Researcher: The target is acyl carrier protein from Clostridiaceae.

Target sequence: MEYKVKEIISEYLGIEVRDIGLDMDIVEDLGINSYDIVSIVGKFEEEFDIEIPEKDIRLFKTVGDVVNYFMEKK

Starting binder: SSKEAIVEEVRRFMREQFRKTLDPEAVMEPVLSRYSHLFNGAEKERGRRIGRFISEIEEGGHARSPREVIDGAIRAFADHLREVLSQ

Backbone model:
Amino acid sequence: MEYKVKEIISEYLGIEVRDIGLDMDIVEDLGINSYDIVSIVGKFEEEFDIEIPEKDIRLFKTVGDVVNYFMEKK
Amino acid sequence: SSKEAIVEEVRRFMREQFRKTLDPEAVMEPVLSRYSHLFNGAEKERGRRIGRFISEIEEGGHARSPREVIDGAIRAFADHLREVLSQ
């Protein structure tokens, strides 16, 4: 799960997977804005074949939060 | 191209709606109503969902400014519109 989440972020931002840390803040460290969040959420929904509830977006503070979110979804 | 002309018209209309309200979810209804002929039911619902996502980002404190929220909503909807027009 961790690698797949980082891979999607890596492809979107054009940075290396090894440069993505779990403690990195999505906004402050990765510079991901509102448009980016909508786009990346779409890629996660496609990859994991799920629909992410809009209210769950506020759970996505760090890369680790995103990884934990998808580890808990079944 | 005519596709990009339609996209720019819709972007301009969205900017006008954002002059009336800063709520992305609220903006989607007049936009989808005005341009209803461009979208099927599922495509309209996806447009509404984009508005709800941006509103949740703002409410969750992930947005840095009202301008960033507005720009994000318009860019995300424009991408959706481009995809619709490519069908």

Modeller: All structures and binding outcomes here are computed, not measured.

Researcher: Does the binder's E56W mutant gain or lose affinity?

Modeller: It loses predicted affinity. In the parent, meaning the best design so far, E56 on helix 3 rests against target E54 and K55. With the bulky tryptophan, no reliable binding pose emerges.

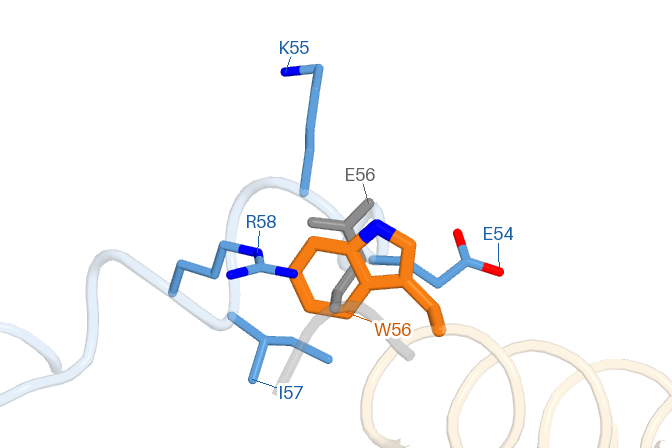
E56W beside target E54, K55, I57 and R58, with the old side chain gray, the new one orange and target residues blue. In every panel, a dashed line is a polar contact in that particular model; a bond that most other predictions lack is treated as absent in the text.

Researcher: Is D79F likely to make the binder stickier?

Modeller: No, it is predicted to be less sticky. D79, on helix 4, hydrogen-bonds to target Y35 and lies against it. Phenylalanine cannot make that bond, and the binder's placement becomes uncertain.

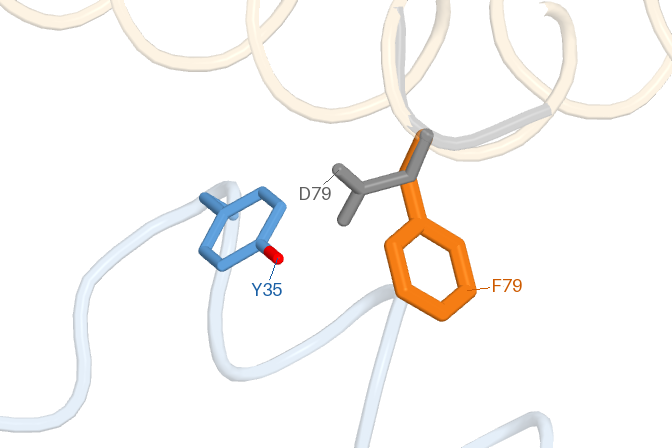
D79F near target Y35, overlaid on the parent's pose.

Researcher: Is D79V expected to enhance or reduce affinity?

Modeller: It is expected to reduce it, again without a dependable pose. Both hydrophobic replacements fall short, suggesting that the hydrogen bond to target Y35 matters.

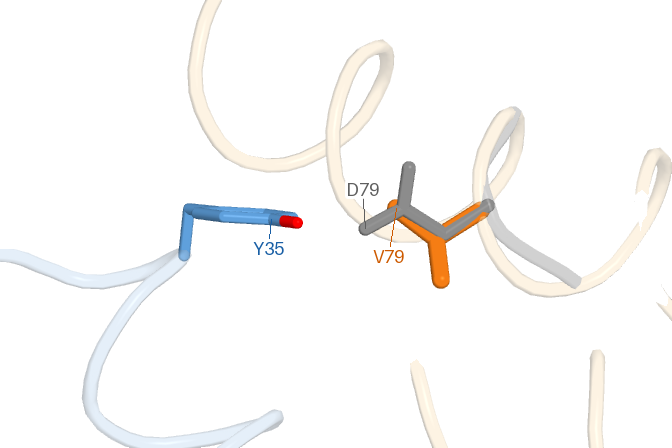
D79V beside target Y35.

Researcher: Tell me whether F53M gains or loses affinity.

Modeller: It gains predicted affinity and becomes the parent. F53, on helix 3, touches target V41, E54 and I57. Methionine keeps these and adds target V38, perhaps because a flexible chain fits this largely hydrophobic patch better. The gain comes despite binder R64 losing its salt bridge to target E28.

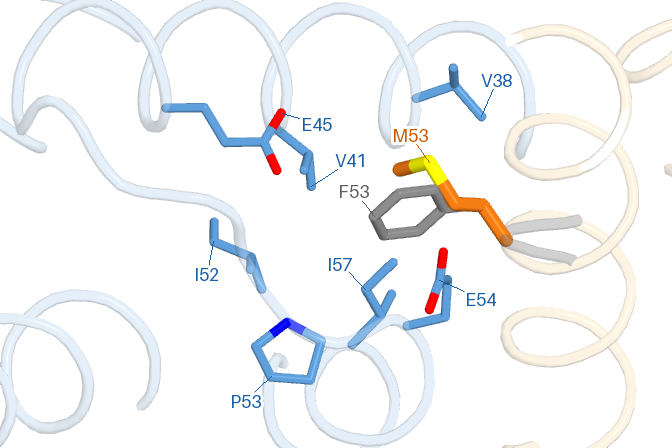
F53M among target V38, V41, E54 and I57.

Researcher: Is R49K/I54R/G72V likely to be stickier?

Modeller: No, far less sticky in the prediction, with no trustworthy pose. On the parent's helix 3, R49 forms salt bridges with target E45, E51 and E54, and I54 touches target V38. G72, on helix 4, grazes target Y35. Altered bridges, a buried charge or crowding could each be responsible.

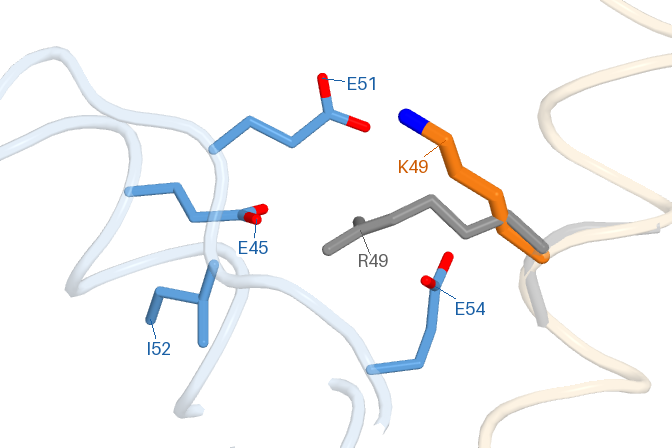
R49K near target E45, E51, I52 and E54, overlaid on the parent's pose.

Researcher: Should E56D/R64N/R75F enhance or reduce affinity?

Modeller: A large reduction is expected. The parent's E56 pairs with target R58, its loop residue R64 hydrogen-bonds to the backbone of target V27, and its R75 on helix 4 leans on target Y35. The mutant cannot be placed reliably, and no single swap can be blamed.

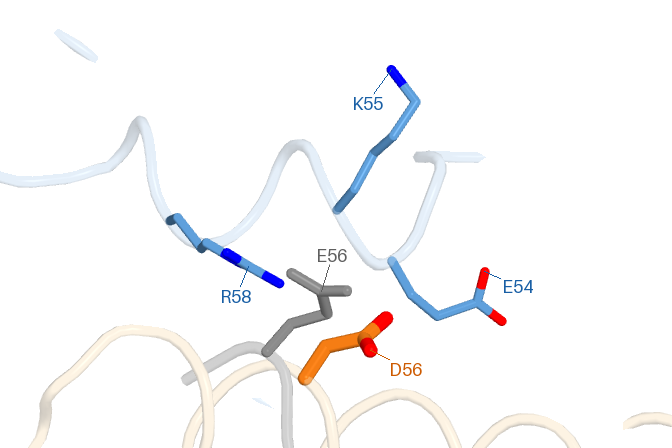
E56D beside target E54, K55 and R58.

Researcher: Does R49P gain or lose affinity?

Modeller: It loses heavily in predicted affinity, and the pose is unresolved. Proline cannot replace arginine's salt bridges or its hydrogen bond to the backbone of target I52, and it may also distort helix 3.

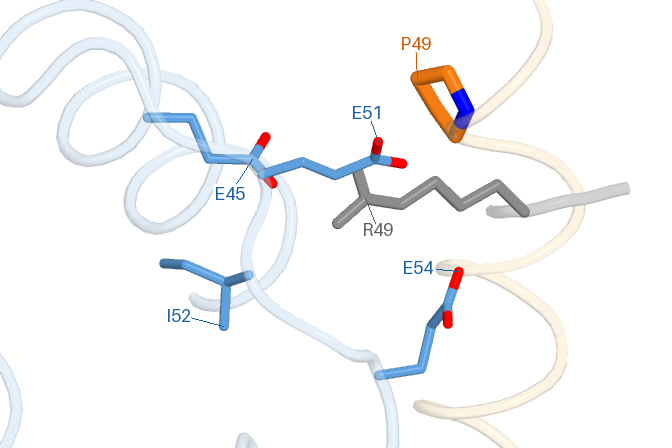
R49P near target E45, E51, I52 and E54, overlaid on the parent's pose.

Researcher: Is E68N likely to make the binder stickier?

Modeller: No, it is modelled as much less sticky, with no settled pose. E68, on helix 4, touches target N33 and hydrogen-bonds to the side chain and backbone of target S34. That serine sits at the start of a helix, where a negative charge is often favorable, so a neutral amide may serve poorly.

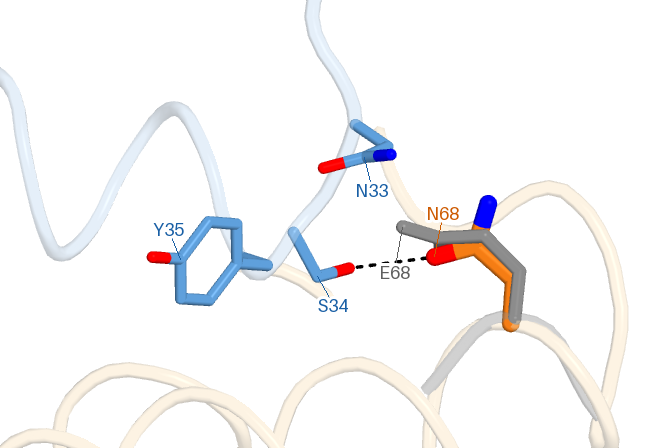
E68N beside target N33, S34 and Y35.

Researcher: Is E56R expected to be affinity-enhancing or affinity-reducing?

Modeller: Expected to be reducing. Arginine still touches target E54 and K55 but loses the salt bridge to target R58, and neighboring contacts shift. Repulsion from target K55 and R58 is a plausible cause.

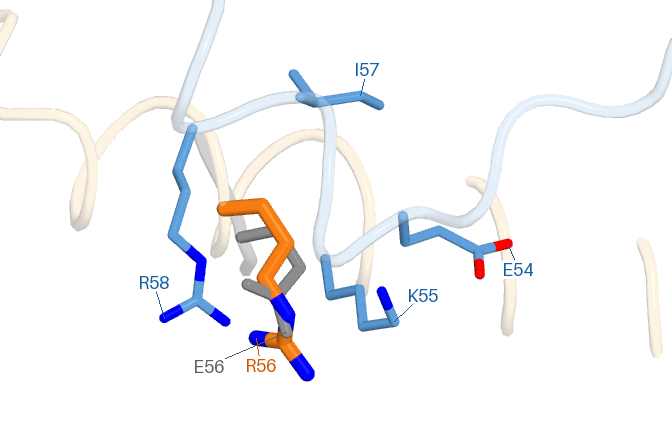
E56R beside target E54, K55, I57 and R58.

Researcher: Tell me whether A63N gains or loses affinity.

Modeller: It is predicted to lose affinity. In the binder's loop, A63 only brushes target S34, while asparagine hydrogen-bonds to target E28. Other contacts form too, but binder H62 and R64 lose their bonds to the backbones of target R58 and V27, respectively, which may outweigh the additions.

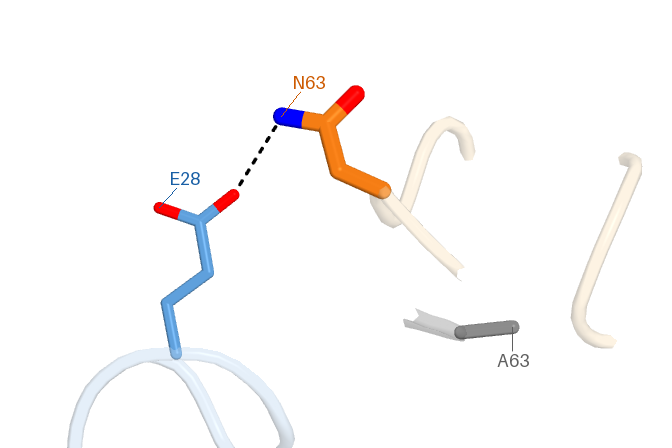
A63N near target E28, with the parent overlaid on the mutant's pose.

Researcher: Would R49H/A63H/R75W be stickier?

Modeller: No, predicted binding is far weaker and the pose doubtful. The swaps alter the binder's contacts with the target's glutamate cluster, S34 and Y35. Histidine, short and mostly neutral, probably cannot replace R49's salt bridges, though its effect isn't isolated.

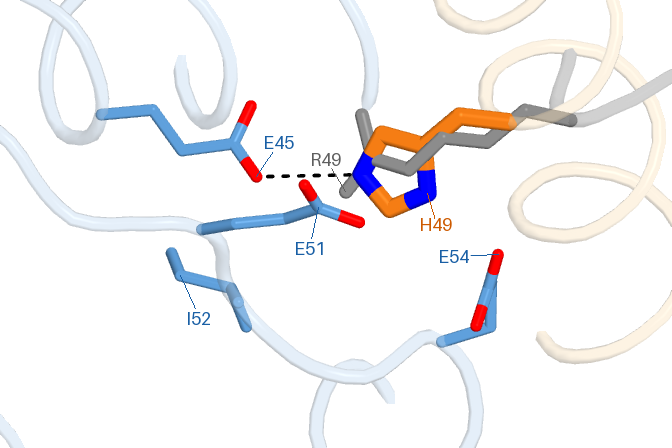
R49H beside target E45, E51, I52 and E54.

Researcher: Do you expect R49W/H62W/E68S to enhance or reduce affinity?

Modeller: I expect a sharp reduction, and no convincing complex emerges. The binder gives up the charges of R49 and E68, along with loop residue H62, which touches target K61 and bonds to the backbone of target R58. Any of these losses could contribute.

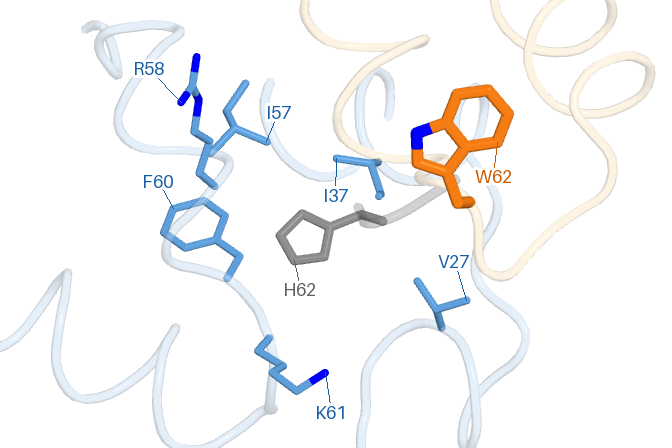
H62W near target V27, R58, F60 and K61, overlaid on the parent's pose.

Researcher: Does E68R gain or lose affinity?

Modeller: It loses a great deal of predicted affinity and has no clear pose. Glutamate can accept a hydrogen bond from the backbone of target S34, whereas arginine is a positively charged donor, probably ill suited to that site.

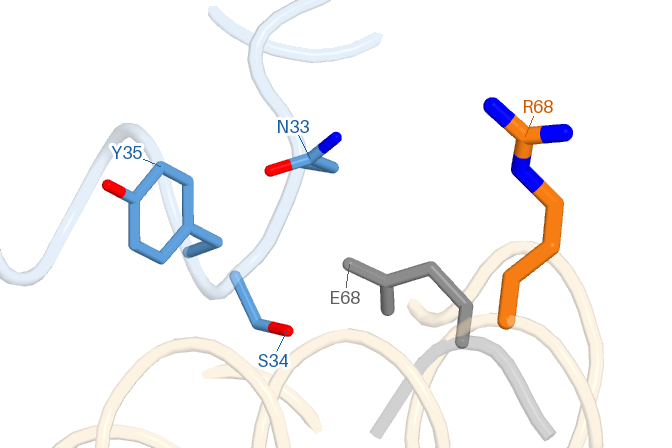
E68R beside target N33, S34 and Y35.

Researcher: Is E68D likely to make the binder stickier?

Modeller: Yes, it is predicted to be far stickier, and it joins F53M in the parent. Aspartate keeps both hydrogen bonds to target S34 while leaving target N33. Binder I54 now reaches target S34, R49 presses against target E51, and R64 shifts its backbone bond from target V27 to G31. The shorter acid may let the surfaces sit closer.

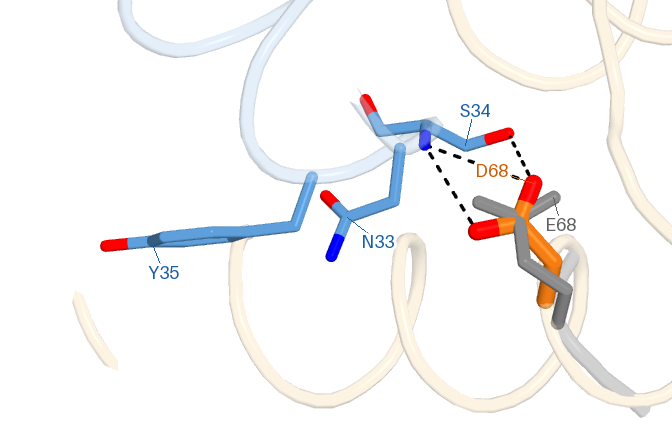
E68D beside target N33, S34 and Y35.

Researcher: Should S33A/I57L/D68E enhance or reduce affinity?

Modeller: It is expected to reduce it greatly. Binder position 33, on helix 2, has no lasting target contact either way. On helix 3, binder I57 touches target S34, I37 and I57, but leucine keeps only I37. Glutamate at 68 retains the hydrogen bonds yet undoes the previous swap, which probably explains some of the loss.

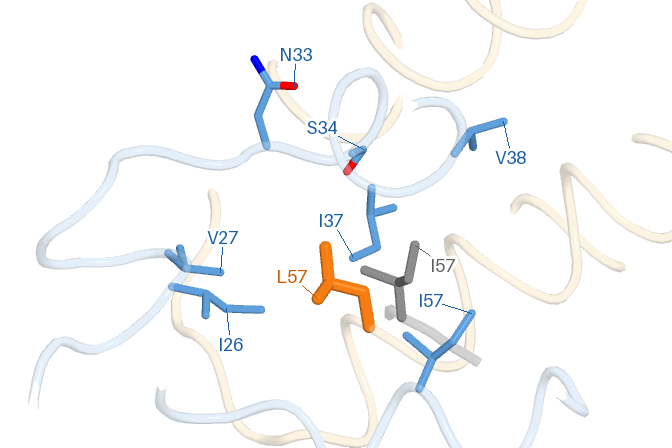
I57L among target S34, I37, V38 and I57.

Researcher: Tell me whether E59D/D68A/G72Y gains or loses affinity.

Modeller: Predicted affinity falls steeply. Shortening E59 on helix 3 removes a salt bridge to target R58, and alanine at 68 drops the hydrogen bonds to target S34. Tyrosine at 72 covers target N33, S34 and Y35, where glycine made little contact, but apparently cannot compensate.

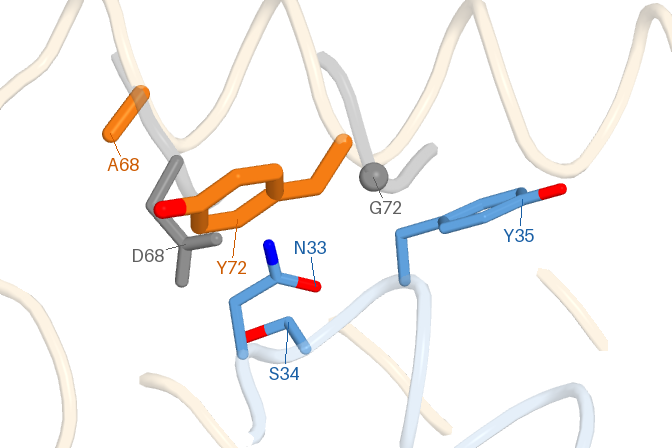
G72Y and D68A beside target N33, S34 and Y35.

Researcher: Would H62F make the binder stickier?

Modeller: No, predicted binding is about unchanged, so the parent stays. Phenylalanine keeps contact with target R58 and K61 and adds V27, but loses histidine's bond to the R58 backbone. Binder R64 also loses its bond to target G31. These changes may cancel out.

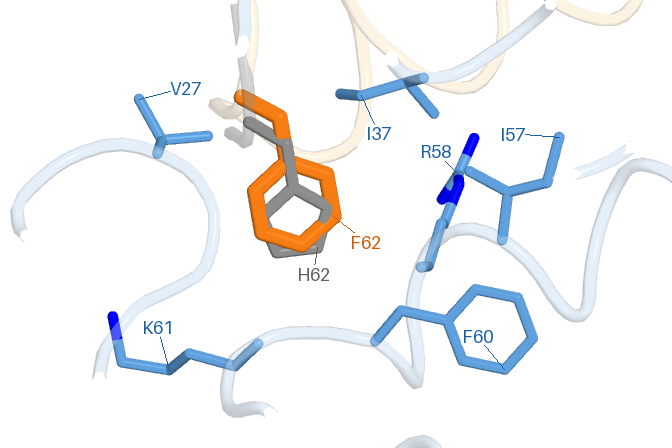
H62F among target V27, R58, F60 and K61.

Researcher: Is E56V/G60A/H62F expected to enhance or reduce affinity?

Modeller: It is expected to enhance it, and all three swaps are kept. Valine stays against target E54 and K55 without the salt bridge to R58. Alanine at 60, on helix 3, rests on target R58, which glycine hardly reached. F62 meets target V27, R58, K61 and now F60. Since H62F alone changes little, the gain seems to need at least one of its companions.

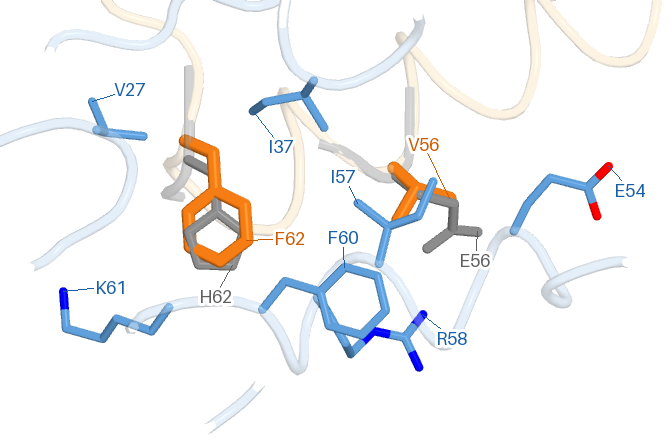
H62F and E56V near target V27, E54, R58, F60 and K61.

Researcher: Which design is best overall?

Modeller: The one carrying F53M/E56V/G60A/H62F/E68D. It is predicted to bind far better than the start, with a confidently modelled interface.

Final binder: SSKEAIVEEVRRFMREQFRKTLDPEAVMEPVLSRYSHLFNGAEKERGRRIGRMISVIEEAGFARSPRDVIDGAIRAFADHLREVLSQ

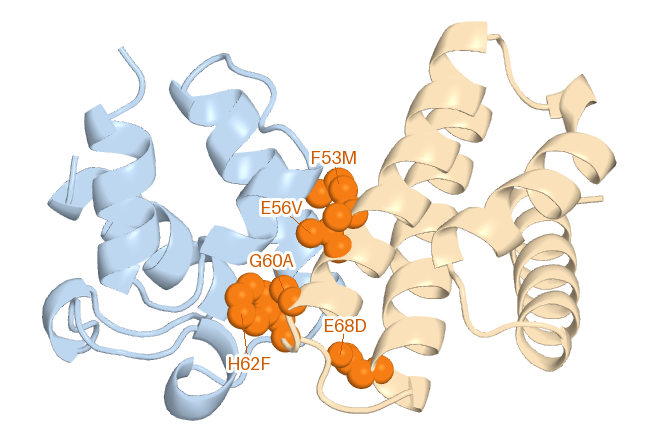
The final complex, with the target pale blue, the binder pale orange and side chains that differ from the start as orange spheres.

Researcher: What does this target want from a binder?

Modeller: The predictions favor a short acid at binder position 68 for target S34, arginine at 49 for target E45, E51 and E54, and aspartate at 79 for target Y35. Between these polar anchors they favor hydrophobic side chains: methionine at 53 against target V38 and V41, with isoleucines retained at 54 and 57. Binder V56, A60 and F62 help as a set, extending nonpolar contact around target R58 and F60.

They disfavor proline at 49, asparagine or arginine at 68, phenylalanine or valine at 79, tryptophan or arginine at 56, and asparagine at 63. Even glutamate at 68 falls well short of aspartate, so side-chain length appears to matter there as well as charge.